The target is the hydrogenase maturation factor HypA from Chloroflexota.

Target sequence: MSLGRIFSTWYNGAMHELAITQHLLDLTLAHARAAQARKVTHLYLVIGQLSSIVDDSVQFYWEQIARGTLAADAQLHFRRVPAWLQCQGCGAETPLDAQADFRCPVCKSPAVQVVGGDEFRLESIEVE

Starting minibinder sequence: RIRIPVDEVVFSLGSEERAELAEMSEEELEELLRELEEAEPEVLSGDFSENDVLRFRYFQNLARQFFDEREAERQ

Co-folded model of the target and the binder:
């Protein structure tokens, strides 16, 4: 595995967010149709700190790809949630920040897990 | 107007990378960690967003976890 590959994963951001927004639309429509809805009016979305999802990018792609669907006029509501590190050595839970080296700040163990904040989720929708 | 709970994951950071790391040997993981360390100054000093830096740190830590796992299995 090379640096170019790792950076390529990161720099597919615009196309990455398009694919993510398409998946969001697919999930939204599946649930709306299962409920026999005529129209989706609201989406309630949760953006984990580590997911690196940009609200405006999702909104931009939504406006393009939702056209002609039950969700074309839906209003998107974004809520951001923090990420935390949990140390498997000493049990400490600490907030993640951009300067984090992903080691426990108490015992310096590298055996830490992200507990929350690494996902982009569709929490709920409102329909008519 | 009806609110429908969905509670679905649209995107989870690192899922594809975990699959790739799981197939790597201890030596391949050690080399990857070395390459990531060499890239770190450019990431921190470059025109990368905070999100890019966080993703770099996340993958750095993820690779370290897999390497430590291989090292422990060898022992």
């Amino acid at each position: 595995m090379s640096l170019g590959r790792i950076f390529s994963t990161w720099y597919n951001g615009a196309m990455h967010e398009l694919a993510i927004t398409q998946h969001l639309l697919d999930l939204t429509l599946a649930h709306a149709r299962a409920a026999q809805a005529r129209k989706v009016t609201h989406l309630y979305l949760v953006i984990g700190q580590l997911s690196s999802i940009v609200d405006d990018s999702v909104q931009f792609y939504w406006e393009q790809i939702a056209r002609g669907t039950l969700a074309a006029d839906a209003q998107l509501h974004f809520r951001r949630v923090p990420a935390w590190l949990q140390c498997q050595g000493c049990g400490a839970e600490t907030p993640l920040d951009a300067q984090a080296d992903f080691r426990c700040p108490v015992c310096k163990s590298p055996a830490v897990q992200v507990v929350g904040g690494d996902e982009f989720r569709l929490e709920s929708i409102e329909v008519e | 107007r009806i609110r429908i709970p969905v509670d679905e994951v649209v995107f989870s950071l690192g899922s594809e990378e975990r699959a790739e790391l799981a197939e790597m040997s201890e030596e391949e993981l050690e080399e990857l960690l070395r390459e990531l360390e060499e890239a770190e100054p450019e990431v921190l000093s470059g025109d990368f967003s905070e999100n890019d830096v966080l993703r770099f740190r996340y993958f750095q830590n993820l690779a370290r976890q897999f390497f430590d796992e291989r090292e422990a299995e060898r022992q």

All structures and binding effects described here are computed estimates and would have to be confirmed by experiment.

The first mutant, R1->E, is predicted to be tolerated, ranking about level with the starting design. Binder R1 hydrogen-bonds to target H42, whereas the glutamate bonds to target T41 and lies near the like charges of target E126 and E128. Exchanging one polar partner for another at the chain end seems to matter little. The starting design remains the parent, the best design so far, from which each mutant is made.

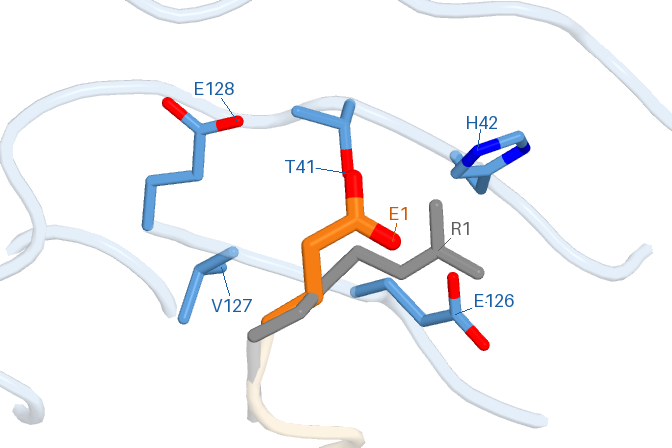
R1->E, with the old side chain in gray, the new one in orange, and target T41, H42, E126, V127 and E128 in blue. In every panel, a dashed line is a polar contact in that particular model; some don't hold up in repeat predictions, and the text doesn't count them.

R3->Q, in the binder's first strand, comes out even with the parent in the prediction and is not kept. Glutamine preserves the hydrogen bond to target S124 and the contact with E126 but no longer reaches Y44. A positive charge therefore appears dispensable here, even beside an acidic target residue.

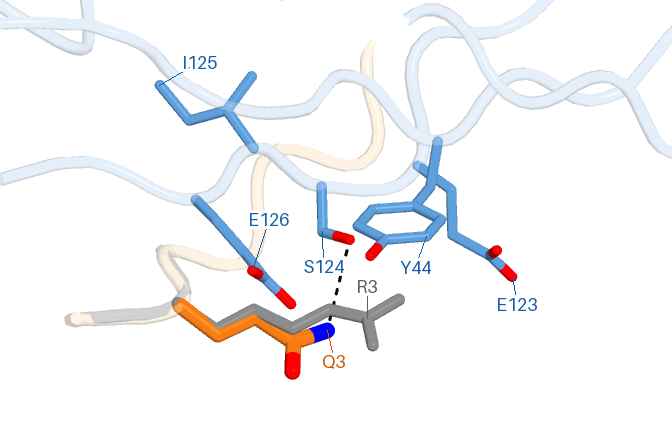
R3->Q with target Y44, S124 and E126.

V10->G is disfavored by the calculation and is discarded. In the binder's second strand, the valine nestles among target I20, H23, L24, F120, R121 and L122. Glycine retains only the backbone pairing with target F120, also losing a hydrogen bond to H23. Removing the side chain probably leaves a largely hydrophobic site unfilled and makes the strand more flexible.

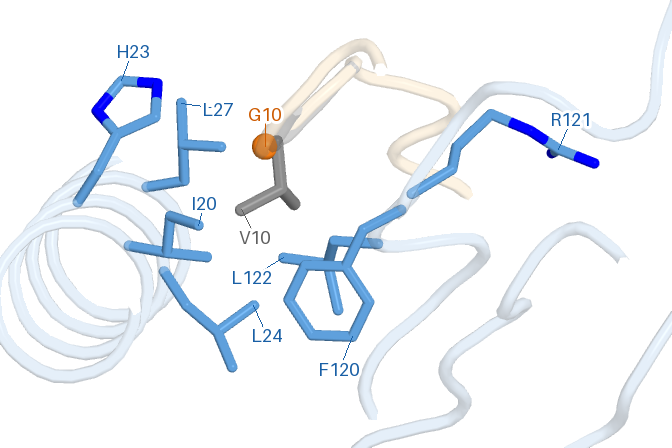
V10->G with target I20, H23, L24, L27 and F120 to L122.

With P5->N, the prediction is essentially unchanged, and the parent stands. Proline and asparagine alike only graze target E123 and S124 from the end of the first strand. Binder E50 gains a contact with target A98 elsewhere, without evident benefit.

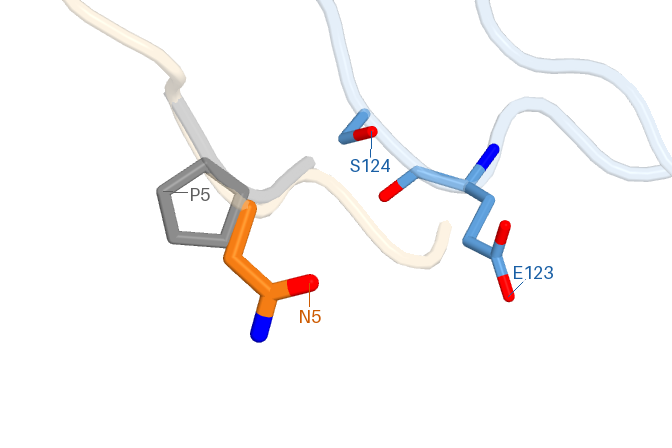
P5->N beside target E123 and S124.

The I2->A mutant is about as likely to bind as the parent, by the model, and is not retained. Either residue pairs with target V127 through a main-chain hydrogen bond. That interaction does not involve the side chain, which may explain why alanine suffices.

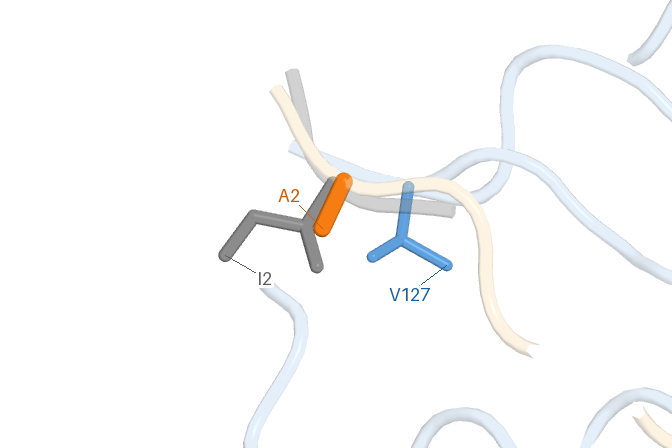
I2->A beside target V127.

L13->F, in the binder's first helix, is neither favored nor disfavored by the calculation. The ring keeps leucine's contact with target L50 and extends to W10 and S51, while the backbone bond to target D118 persists. Nearby, binder F11 exchanges target S51 for I53. The site seems to accommodate extra bulk without rewarding it, and leucine stays.

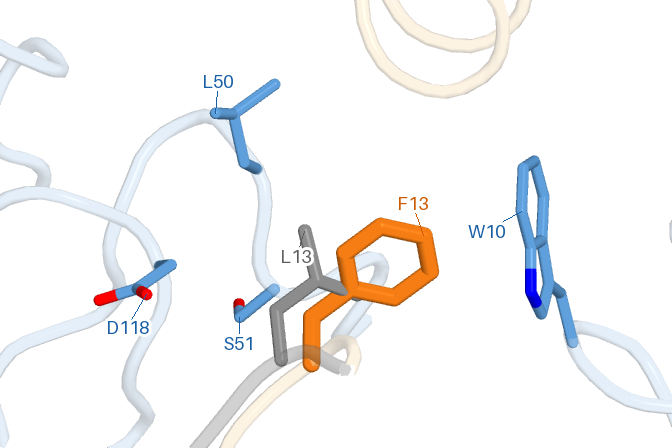
L13->F with target W10, L50, S51 and D118.

The substitution I4->V is predicted to be tolerated and leaves the parent in place. Valine reproduces the backbone bond to target I125 and the nonpolar contacts with I125 and V127, as might be expected of another β-branched residue in a strand. A new salt bridge between binder R3 and target E126 brings no clear advantage.

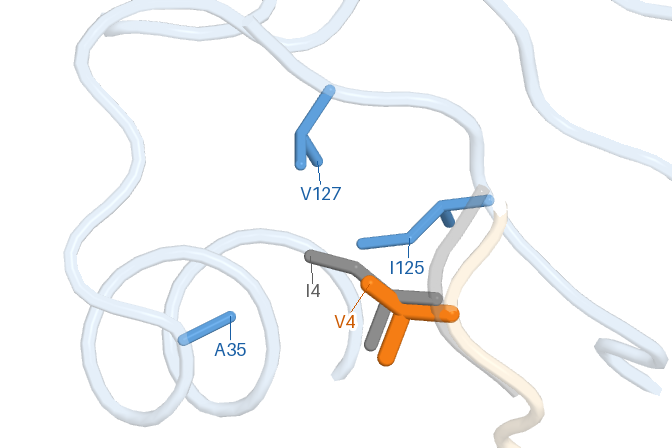
I4->V with target A35, I125 and V127.

F11->S/D52->E comes out level in the prediction, and neither substitution is carried forward. Serine gives up the ring's contacts with target H16 and S51 but still touches I20 and pairs with the F120 backbone. In the binder's third helix, the longer E52 side chain rests more fully against target Y11. The ring at position 11 appears dispensable, although compensation by E52 cannot be excluded.

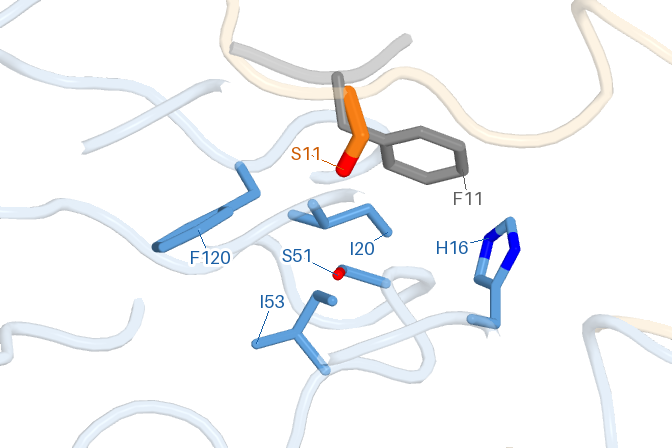
F11->S with target H16, I20, S51, I53 and F120.

For L13->Y/L21->Y, the calculation shows no real preference, so the parent is kept. Binder Y13 holds the backbone bond to target D118 and lies against L50, S51 and D118. Position 21 makes no persistent target contact with either side chain. As with phenylalanine, a broader aromatic footprint at position 13 seems to offer nothing over leucine.

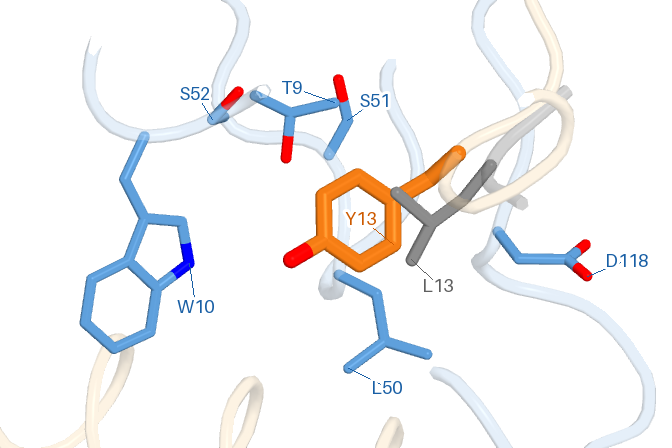
L13->Y with target T9, W10, L50, S51, S52 and D118.

E8->R/F56->Y is predicted to be tolerated but is not adopted. Arginine loses glutamate's hydrogen bond and contact with target H31 while keeping the L27 contact and the backbone pairing with L122. Binder Y56 meets target F7, where phenylalanine had no regular partner. Either the H31 bond contributes little or the two changes offset each other.

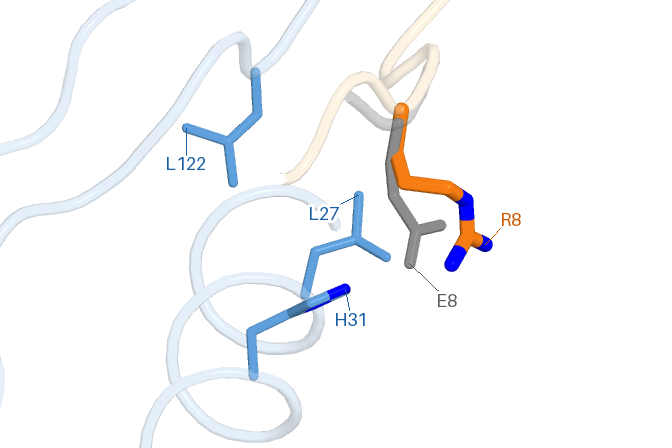
E8->R with target L27, H31 and L122.

F66->I comes out ahead in the prediction and becomes the parent. Neither side chain at this third-helix position stays in contact with the target, so direct contacts do not explain the gain. Elsewhere, binder F48 moves from target Y11 to L3 and F7, binder E50 reaches target A98, and binder Q65 loses its bond to the target V112 backbone. An indirect effect on how the helices settle is possible.

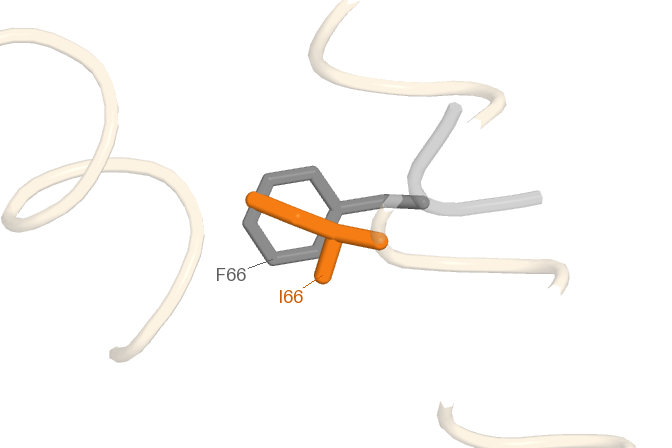
F66->I, with no target residue near enough to be drawn.

P5->L/L54->V is less likely to bind than the new parent, by the model, and is dropped. Binder L5 remains at the fringe of target E123 and S124. Binder V54 keeps leucine's contacts with target L96, D97 and A98 and adds L50, but binder Y58 loses a hydrogen bond to target D118. Valine is shorter and less suited to a helix and may disturb this region, although the effects of the two substitutions cannot be separated.

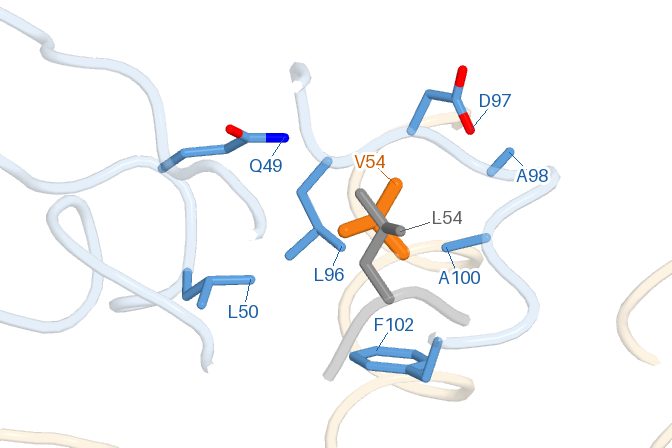
L54->V with target L50, L96, D97, A98 and F102.

The calculation favors R1->Q/D7->Q, and both substitutions join I66 in the parent. Position 1 only brushes the target before and after the change. Binder Q7 keeps the main-chain pairing with target L122 and E123, and now also lies along E123 and makes a further hydrogen bond to its backbone, while binder V10 loses contact with target L122. A longer, neutral amide plausibly suits this acidic neighbor better than aspartate does, but neither substitution is tested alone.

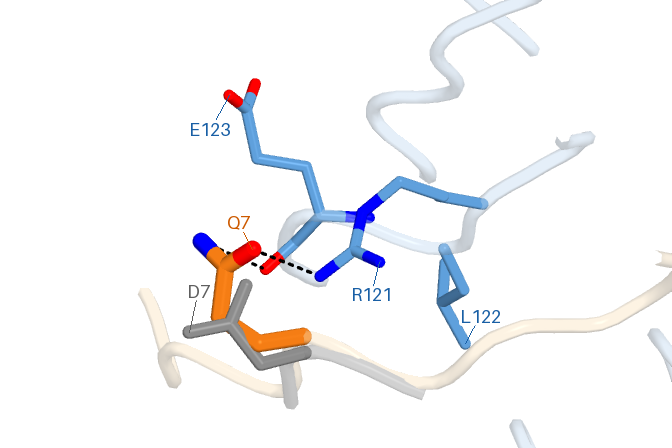
D7->Q with target R121, L122 and E123.

E8->I/Y58->F ranks alongside the parent in the prediction and is set aside. Isoleucine retains the interactions with target L27 and L122 but not H31. Phenylalanine stays against target L50 and V114 and, lacking the hydroxyl, touches D118 without bonding to it. Binder S12 now hydrogen-bonds to that aspartate, which may compensate.

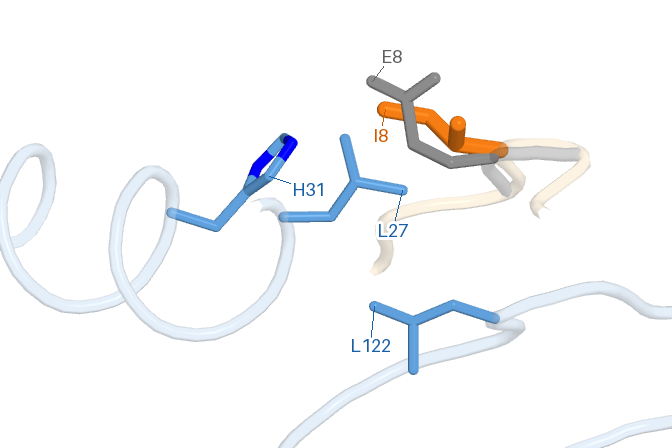
E8->I with target L27, H31 and L122.

F11->P is predicted to be severely damaging and is rejected. The parent's phenylalanine contacts target H16, I20, S51 and I53 and pairs with the F120 backbone, whereas the mutant cannot be placed reliably on the target. Because serine was tolerated here in a double mutant, loss of the ring is unlikely to be the main cause. More probably, proline disrupts strand pairing, since it lacks an amide hydrogen and constrains the backbone.

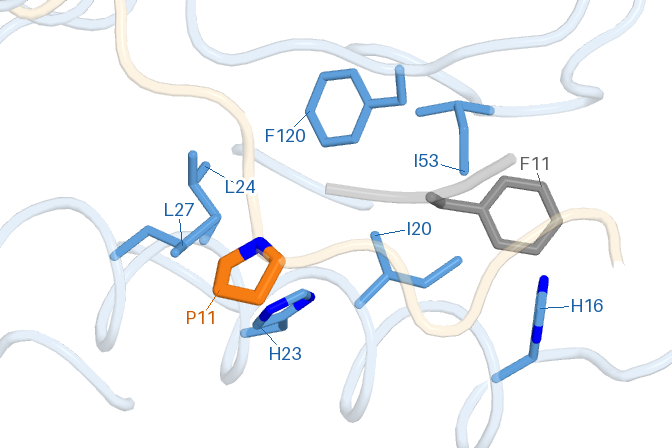
F11->P superimposed on the parent's pose, with target H16, I20, H23, I53 and F120.

R55->V comes out behind in the prediction, so arginine stays. From the third helix, it stretches along target W10, L50 and S52 and hydrogen-bonds to the Q49 backbone. Valine reaches only W10, and binder L13, E35 and F48 lose their respective contacts with target L50, M1 and L3. The site appears to suit a long side chain ending in a hydrogen-bond donor.

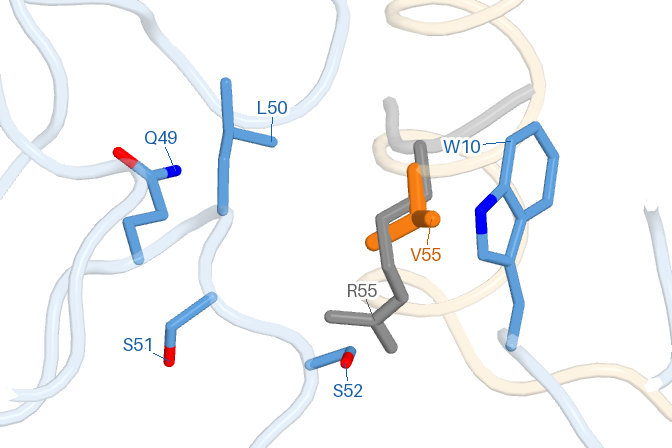
R55->V with target W10 and Q49 to S52.

The E35->V/L54->D mutant is strongly disfavored by the calculation and is not kept. In the second helix, V35 nearly loses the contact that glutamate makes with target M1. Binder D54 bonds to target Q49 and still touches L96 but leaves D97 and A98, and other binder residues lose hold of target L3, I6 and L50. A charge in place of leucine beside a nonpolar patch is a plausible cause, though position 35 may contribute.

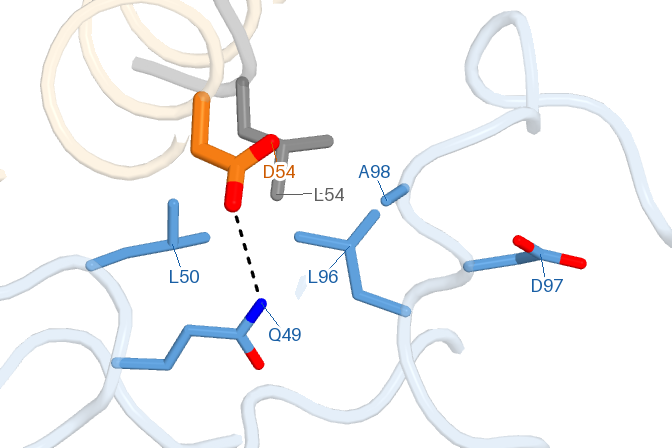
L54->D with target Q49, L50, L96, D97 and A98.

F59->K is predicted to be advantageous and is incorporated into the parent. The phenylalanine, which touched target W10 in the starting design, has no lasting target contact by this stage. Lysine lies against target I6 and hydrogen-bonds to its backbone. Binder L13 also gains target W10, and binder E16 and E17 reach target T9, although some contacts lapse, including that of binder F56 with target W10. A flexible chain with a terminal amine may help secure the target's N-terminal segment.

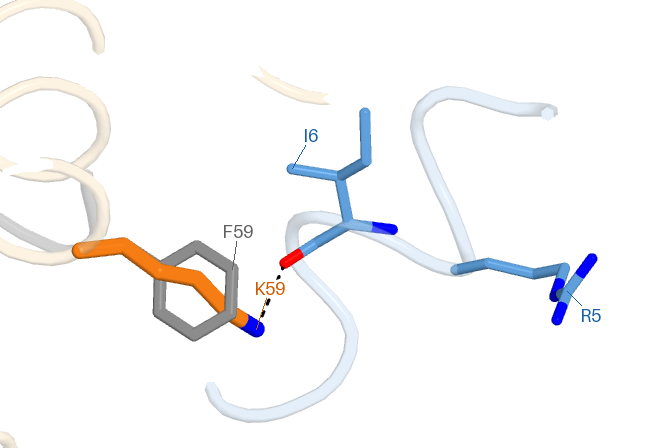
F59->K beside target R5 and I6.

By the model, V10->L is no more or less likely to bind than the parent, which keeps its valine. Leucine maintains the contacts with target H23, L24, F120 and R121 and the backbone pairing with F120, but loses I20 and the hydrogen bond to H23. Together with the glycine result, this suggests that the site needs hydrophobic filling but allows some variation in shape.

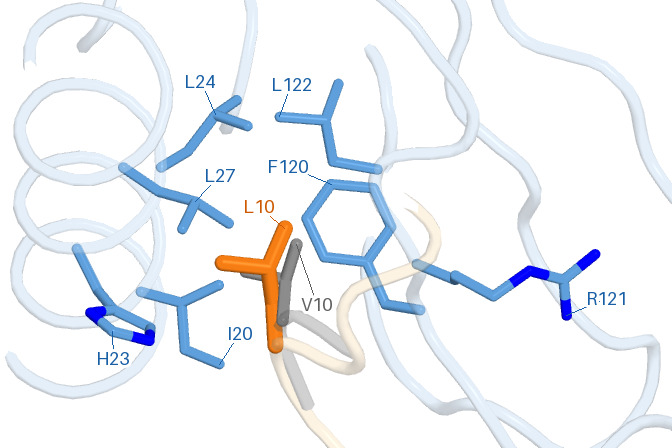
V10->L with target I20, H23, L24, L27 and F120 to L122.

The best design overall carries R1->Q/D7->Q/F59->K/F66->I and comes out far ahead of the starting design in the prediction.

Final sequence: QIRIPVQEVVFSLGSEERAELAEMSEEELEELLRELEEAEPEVLSGDFSENDVLRFRYKQNLARQIFDEREAERQ

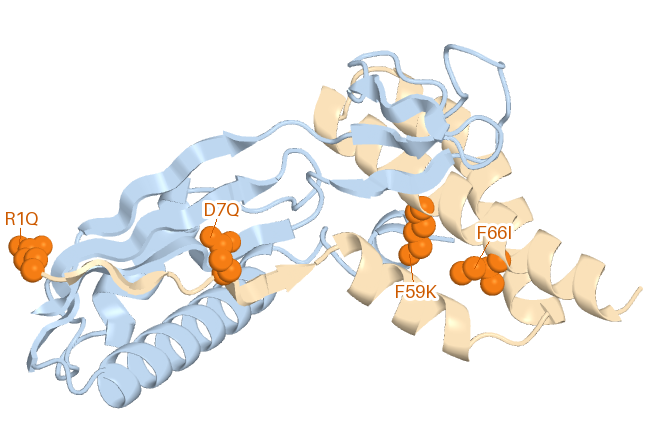
The final complex, with the target in pale blue, the binder in pale orange and the side chains that differ from the start as orange spheres.

The predictions favor a binder whose backbone, at positions 2 to 13, pairs with the target from D118 to V127. Many side chains along this stretch can vary, but binder position 10 prefers a hydrophobic residue such as valine or leucine, and position 11 appears to need a backbone capable of strand pairing. Isoleucine or valine serves at position 4, and leucine or an aromatic residue at position 13. Glutamines at positions 1 and 7 are favored as a pair.

In the binder's third helix, the predictions favor leucine at 54 against target L96 and A98, arginine at 55 between target W10 and the Q49 to S52 loop, and lysine at 59 reaching the target I6 backbone. Either tyrosine or phenylalanine at 58 covers target L50 and V114, and isoleucine is preferred to phenylalanine at 66, outside the direct interface. The calculations argue against glycine at binder position 10, proline at 11 and valine at 55, and, on the less direct evidence of double mutants, against valine or aspartate at 54.